Scientist: The site on the bacterial Mini-circle protein is mostly helical, with alanines and branched hydrophobic residues lying among acids and arginines. How does a binder cover the greasy surface while satisfying the charges beside it?

The target is: MSLHTADERSVLEGLLDVQRAEIALLLDEVDDTEARTRLVPSATTVLGLVKHAVFVERVWFHSRVAGVPRERLGLPAAPADSFVLTNDDTIASVRADFDEACDISRAVAAAHDLDETWPWHDGPVSLRYVYAHMIAELARHAGHGDILVEQLLARRRQGVK

The starting minibinder, 63 residues long, is: MKDYEVEEAAAILAELLEKGAITPEDAYELFAEKYGKGNPEAVERFIAVFRRAREKLRERRRR

This is the structural model for those sequences.
């Protein structure tokens, strides 16, 4: 069935998977050095964007929907810290973490209805909202990543590391 | 969950995933049925086993 005429759940799942693919593709265009290169005043890097995507998958699906305490998922206390890279973070490790997180997210979400809700500080959130939020979140960051990759490839052509 | 239980479950899951005999969704549902639906401990156990299974698959491909 075409995604364009599918039911609501299939549309939400399909669009989120499109964004997940766009996030992962950022890492196919650059090497480990480029992925860690800061081109803006913030700590944002291509690798950091994907690491942040791992964080949001874990927060929304693994913790909020599935109920696993955040400390059991190894999540930083502040969302901004989710972009911070350690020496052990590589394209390979972050890509593996992201793929794993997405597989787990799909598995746990499949057990719930779109109308099911969970507590949140601004009132309850539905699985429908979680899908919509994640689509918007990942699309925004994929766009940030696209621009950074473009700049990195231009630097590569100019012989800049 | 004890380390040897994770290792054993992960080995079985890795083989089933490689063969396409089971999806991650199917595996999660089995854990949920065994340990109770809506039980965060069941999710944690699934995560541990699934992570280890994926590691085994990567190790096999590396040689």
């Amino acid at each position: 069935m075409s995604l364009h005429t599918a039911d609501e759940r299939s549309v939400l799942e399909g669009l989120l998977d499109v964004q997940r693919a766009e996030i992962a593709l950022l890492l196919d265009e650059v090497d480990d050095t480029e992925a860690r290169t800061r081109l803006v005043p913030s700590a944002t890097t291509v690798l950091g964007l994907v690491k942040h995507a791992v964080f949001v998958e874990r927060v929304w699906f693994h913790s909020r929907v599935a109920g696993v305490p955040r400390e059991r998922l190894g999540l930083p206390a502040a969302p901004a810290d989710s972009f911070v890279l350690t020496n052990d973070d590589t394209i390979a490790s972050v890509r593996a973490d992201f793929d794993e997180a997405c597989d787990i997210s799909r598995a746990v979400a499949a057990a719930h209805d779109l109308d099911e809700t969970w507590p949140w500080h601004d009132g309850p959130v539905s699985l429908r909202y979680v899908y919509a939020h994640m689509i918007a979140e990942l699309a925004r960051h994929a766009g940030h990543g696209d621009i950074l990759v473009e700049q990195l490839l231009a630097r590569r052509r100019q012989g800049v590391k | 969950m004890k380390d040897y239980e994770v290792e054993e479950a992960a080995a079985i899951l890795a083989e089933l995933l490689e063969k396409g005999a089971i999806t991650p969704e199917d595996a999660y549902e089995l854990f949920a049925e065994k340990y109770g639906k809506g039980n965060p401990e069941a999710v944690e156990r699934f995560i541990a086993v699934f992570r280890r299974a994926r590691e085994k698959l990567r190790e096999r491909r590396r040689r």

Colleague: All the structures and binding outcomes here are computed predictions, with none measured. Substitutions always refer to the binder, and the partners they touch belong to the target.

Scientist: Take Glu25Asp/Arg54Ala. Glu25, in helix 2, rests on target Ala107. Arg54, in helix 3, meets Asp99 and Glu100 and forms a salt bridge with Asp103.

Colleague: This step is predicted to impair binding greatly, leaving no reliable pose. Alanine offers those acids no polar partner, though shortening Glu25 may also matter.

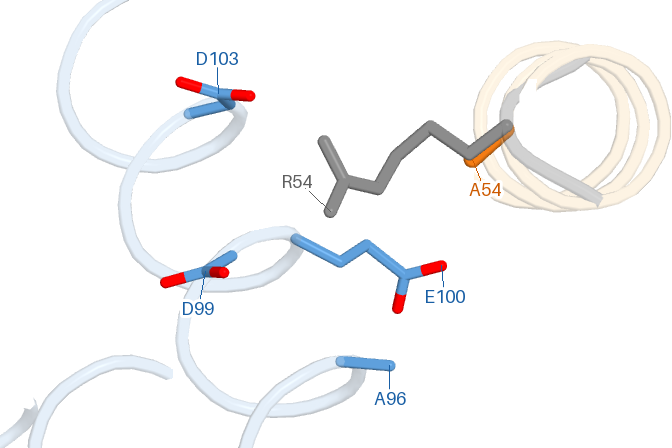
Arg54Ala overlaid on the parent's pose near target Asp99, Glu100 and Asp103, with the old side chain gray, the new orange and target residues blue. In every panel, a dashed line is a polar contact in that particular model; the text counts only contacts that most of the models share.

Scientist: And Glu25Asp/Tyr28Thr/Arg51Phe/Arg58Glu? Tyr28 covers target Ala107 and Val108, Arg51 pairs with Glu100 near target Arg58, and the binder's own Arg58 grazes Ala96.

Colleague: Predicted binding is far weaker, with no dependable placement. Lost aromatic packing and less positive charge facing the acids could both contribute.

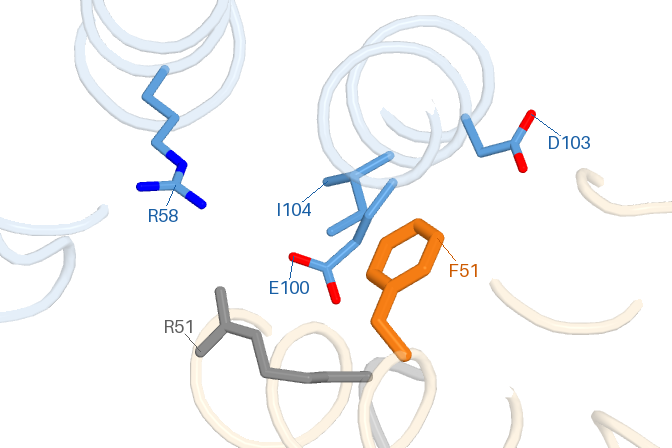
Arg51Phe overlaid on the parent's pose near target Arg58 and Glu100.

Scientist: What about Tyr28Trp/Glu44Lys? Glu44 lies against target Val68 and forms a salt bridge with Arg72.

Colleague: It is predicted to bind much more weakly, and its position is uncertain. Lysine probably repels Arg72, and tryptophan may fit poorly.

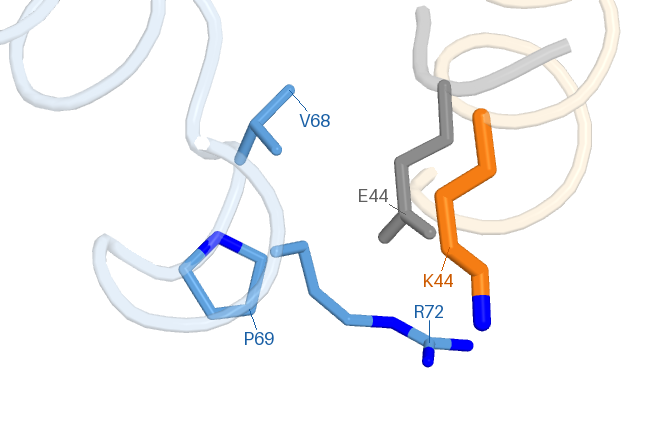
Glu44Lys overlaid on the parent's pose near target Val68 and Arg72.

Scientist: Val43Ala/Arg54Ala revisits Arg54 and trims a valine touching target Ala66 and Val68.

Colleague: Modelled binding falls sharply, without a trustworthy pose. Arg54Ala is a recurring suspect, but it never appears alone.

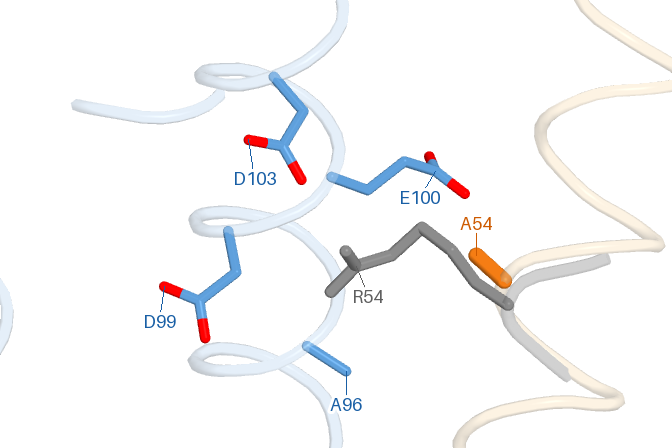
Arg54Ala overlaid on the parent's pose beside target Glu100 and Asp103.

Scientist: Next is Glu29Gln/Phe50Tyr. Glu29 has no consistent partner, while Phe50 sits against target Glu100, Asp103 and Ile104.

Colleague: This is predicted to bind more tightly and becomes the parent. Tyr50 keeps the packing against Asp103 and Ile104 and adds a hydrogen bond to Asp103. A ring tipped with a hydroxyl plausibly suits this boundary between greasy and acidic surface.

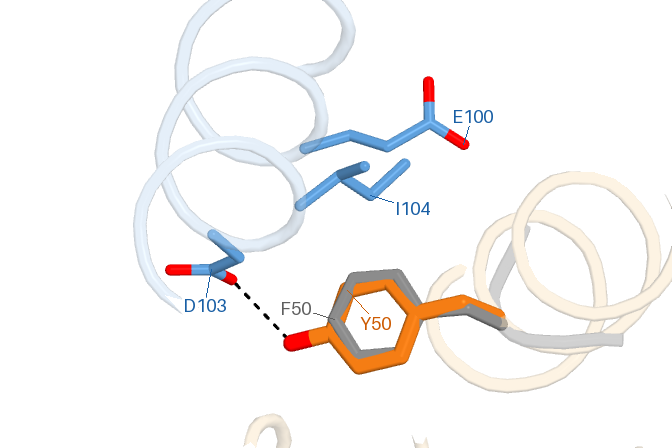
Phe50Tyr with target Glu100, Asp103 and Ile104.

Scientist: How about Tyr28Val/Ile47Tyr? Tyr28 covers the target's Ala107 patch, and Ile47 meets Ile104.

Colleague: The pair is predicted to impair binding severely, and no convincing complex emerges. Valine may leave a gap, while tyrosine may crowd the isoleucine's space.

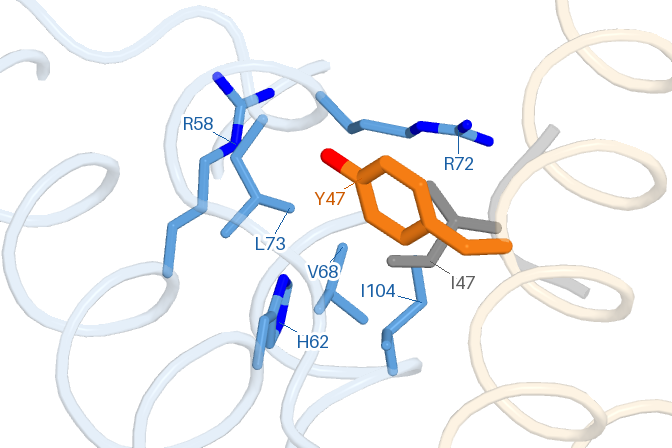
Ile47Tyr with target His62, Leu73 and Ile104.

Scientist: Consider Leu17Ile/Tyr28Trp/Val43Arg/Ile47Arg. Leu17, in helix 1, has no lasting target contact, and the others touch hydrophobic residues.

Colleague: Expected binding is far weaker, with the pose unresolved. Burying arginines against nonpolar surface is a likely cost, since their charges must shed water.

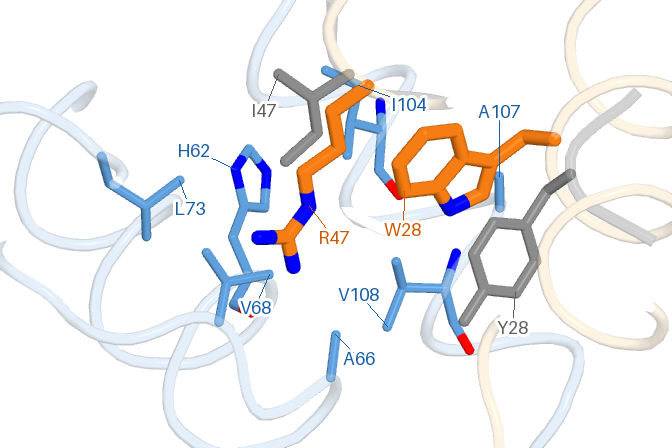
Ile47Arg and Tyr28Trp overlaid on the parent's pose near target Ile104, Ala107 and Val108.

Scientist: Then Tyr50Phe/Arg54Lys? Both parent residues make polar contacts with target Asp103.

Colleague: That variant is predicted to bind more weakly. Lys54 forms salt bridges with Asp99 and Asp103, and binder Tyr28 gains Ala111, but Phe50 packs without the hydrogen bond. This again suggests that the hydroxyl helps, although neither step isolates it.

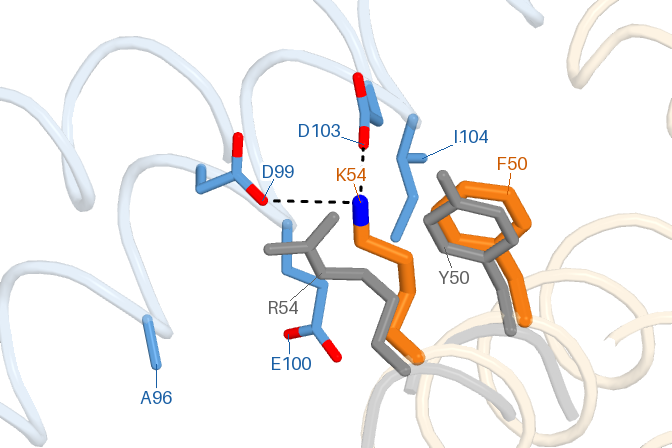
Tyr50Phe and Arg54Lys with target Asp99, Asp103 and Ile104.

Scientist: What of Ala32Met/Arg54Ser? Ala32 lacks a regular partner, and Arg54 still pairs with target Asp103.

Colleague: It is predicted to improve binding, and both substitutions carry forward. Ser54 hydrogen-bonds to Glu100, while Met32 finds no steady contact. Binder Pro24, Glu25 and Ile47 gain Asp103, Arg106 and His62 respectively, as binder Pro40 and Val43 loosen their hold. Position 54 may need a polar contact more than a charge.

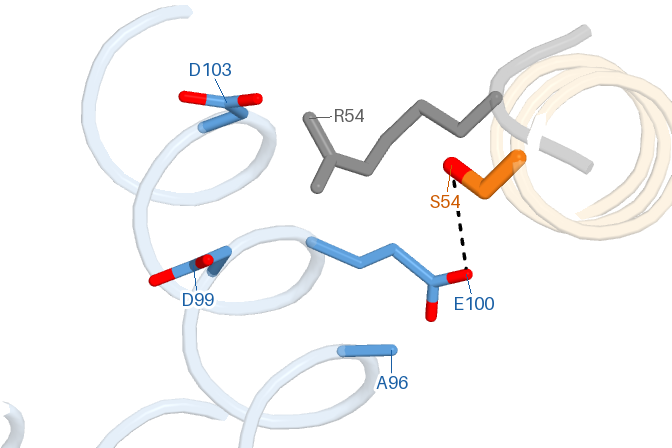
Arg54Ser with target Asp99, Glu100 and Asp103.

Scientist: Now Glu8Lys/Glu15Asp/Val43Ala/Lys56Ile. Only Val43 reaches the target, brushing Ala66, Val68 and Val108.

Colleague: Tighter binding is predicted, making this the parent. Ala43 settles against Ala66. Binder Glu25 trades Arg106 for Ala107 and Ala110, Tyr28 adds Ala111, and Pro24 leaves Asp103. A smaller residue at 43 may allow closer seating, but the other substitutions could contribute.

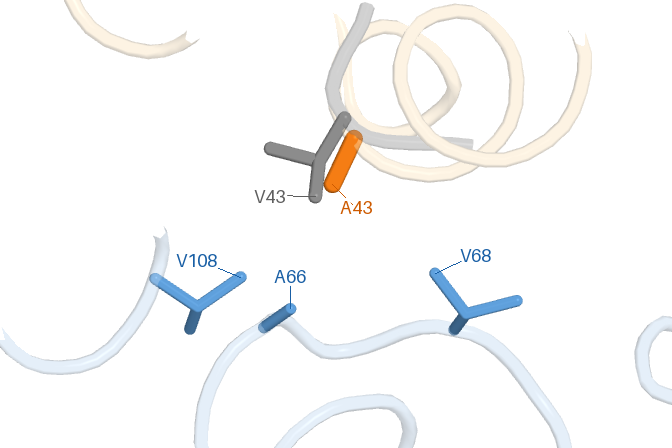
Val43Ala with target Ala66, Val68 and Val108.

Scientist: And Tyr28Phe/Tyr50Val? Tyr28 spans target Ala107, Val108 and Ala111, while Tyr50 bonds to Asp103.

Colleague: This is predicted to bind far more weakly. The binder shifts, putting Phe28 on Asp103 and Ala107, and Val50 on Glu100 and Ile104. Binder Met32 and Pro40 gain contacts, but Glu25 and Ala43 lose theirs. The tyrosines may help hold the helices in register.

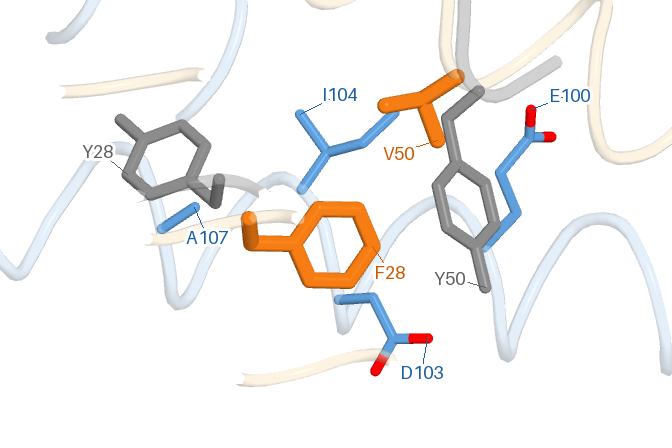
Tyr28Phe and Tyr50Val near target Asp103, Ile104 and Ala107, with the parent overlaid on the new pose.

Scientist: Take Glu25Phe/Ile47Gln. Glu25 touches target Ala107 and Ala110, and Ile47 nestles among His62, Leu73 and Ile104.

Colleague: Computed binding drops steeply, with no credible pose. Glutamine's amide probably suits that largely hydrophobic cluster poorly, and phenylalanine may add its own penalty.

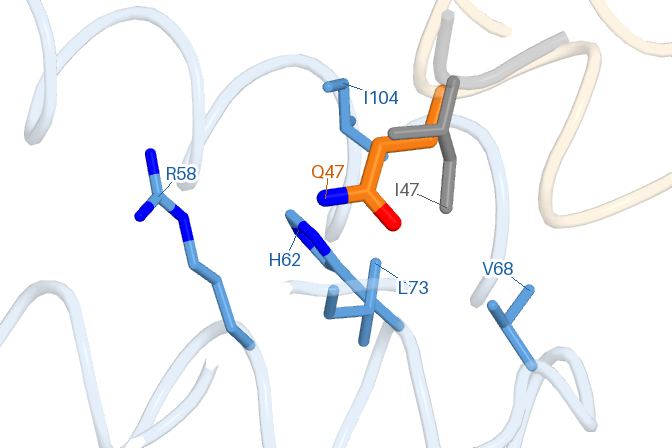
Ile47Gln overlaid on the parent's pose near target His62, Leu73 and Ile104.

Scientist: What about Gln29Trp/Ala43Tyr? Gln29 skims target Ala111, and Ala43 rests on Ala66.

Colleague: Together they are predicted to impair binding greatly. No clear placement emerges, perhaps because two large rings hold the surfaces apart.

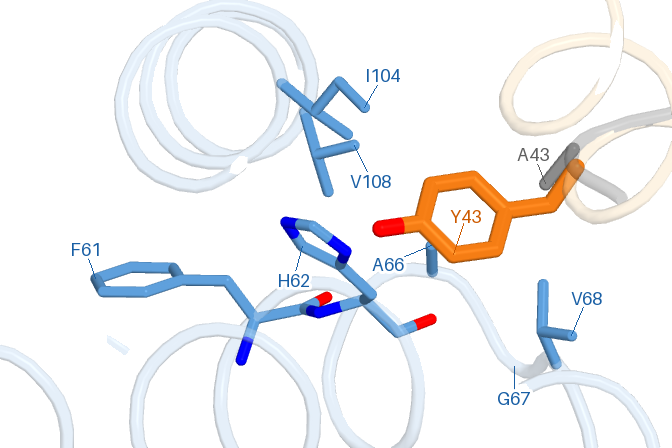
Ala43Tyr overlaid on the parent's pose near target Ala66, Val68 and Val108.

Scientist: Next comes Ala43Tyr/Glu44Lys/Arg51Lys/Ser54Arg. Ala43 meets target Ala66, Glu44 pairs with Arg72, and the other two engage Glu100.

Colleague: Much weaker binding is predicted, without a settled pose. Earlier parents accommodate Arg54, so bulk at 43 and charge reversal at 44 seem likelier causes.

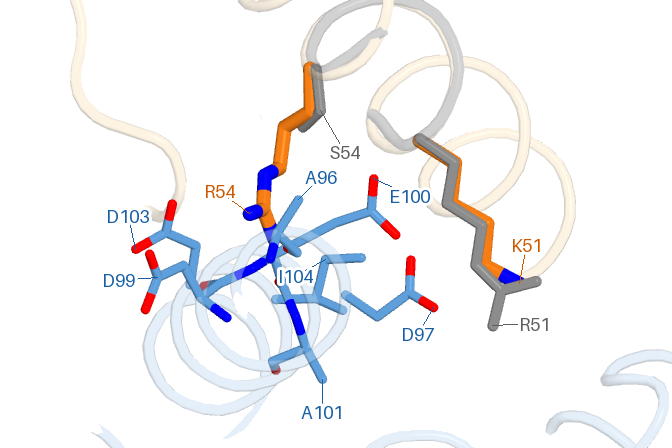
Arg51Lys and Ser54Arg overlaid on the parent's pose near target Glu100 and Asp103.

Scientist: How does Ala9Leu/Arg45Asp fare? Neither Ala9, in helix 1, nor Arg45, in helix 3, consistently touches the target.

Colleague: It is predicted to bind more tightly and becomes the parent. Neither new residue makes a steady contact, though binder Pro24 regains Asp103 and Glu25 regains Arg106. The contacts do not explain how these substitutions help.

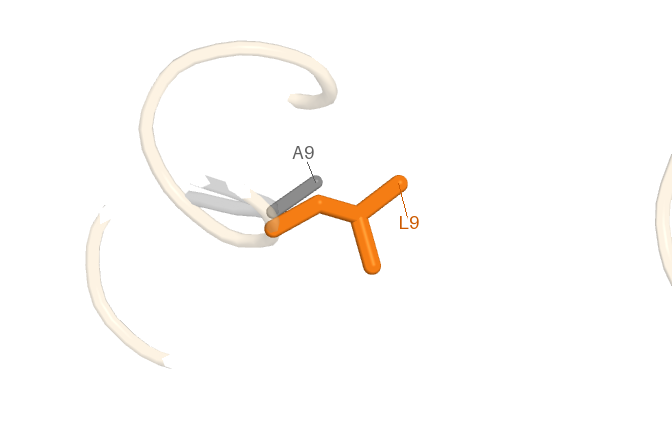
Ala9Leu, with no target residue close enough to draw.

Scientist: And Tyr50Arg/Arg51Val? Tyr50 covers target Glu100, Asp103 and Ile104, and Arg51 forms a salt bridge with Glu100.

Colleague: Predicted binding is far weaker, and the pose is unreliable. An arginine near the acids apparently cannot make up for losing both the ring and the neighbouring salt bridge.

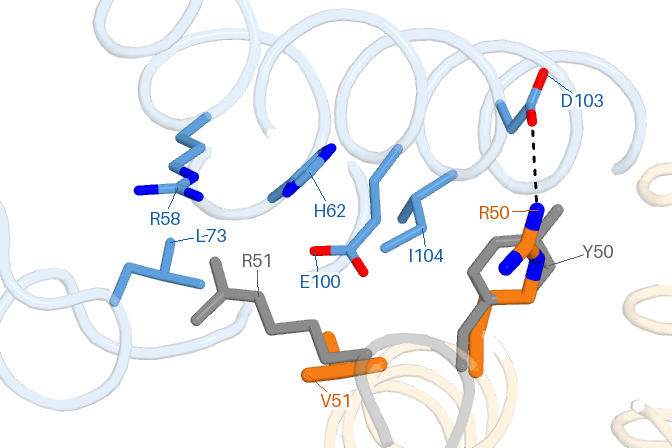
Tyr50Arg and Arg51Val with target Glu100, Asp103 and Ile104.

Scientist: Which design is best overall?

Colleague: The one carrying Glu8Lys/Ala9Leu/Glu15Asp/Glu29Gln/Ala32Met/Val43Ala/Arg45Asp/Phe50Tyr/Arg54Ser/Lys56Ile. It has a confidently modelled interface and is predicted to bind far more tightly than the start.

Its sequence is: MKDYEVEKLAAILADLLEKGAITPEDAYQLFMEKYGKGNPEAAEDFIAVYRRASEILRERRRR

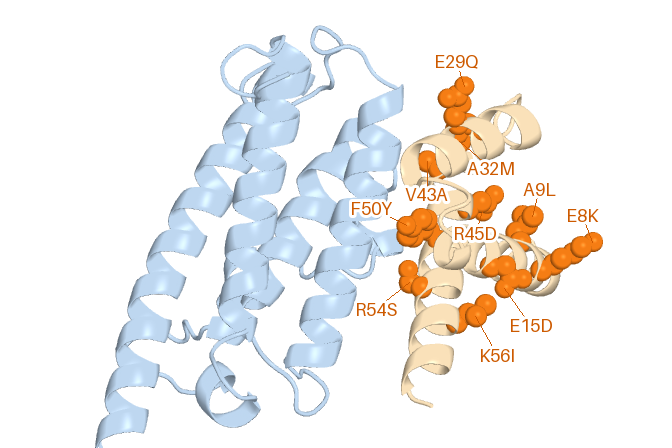
The final complex, with the target pale blue, the binder pale orange and side chains differing from the start as orange spheres.

Scientist: So what does this target want from a binder?

Colleague: The substitutions come in groups, so individual preferences are inferences. The predictions favor a hydrophobic centre, with binder Tyr28 over target Ala107, Val108 and Ala111, Phe46 on Ala107, and Ile47 among His62, Leu73 and Ile104. They favor a small residue at 43 against Ala66, and Tyr50 both covering Ile104 and hydrogen-bonding to Asp103.

Around that centre they favor complementary polar groups: binder Glu44 for target Arg72, and binder Arg51, Ser54 and Arg58 for target Glu100. Binder Pro24 and Glu25 add packing along the target helix. The predictions disfavor combinations that replace either tyrosine, put bulk at 43, bring polar or charged groups to 47, reverse the charge at 44, or strip the polar groups from 51 or 54.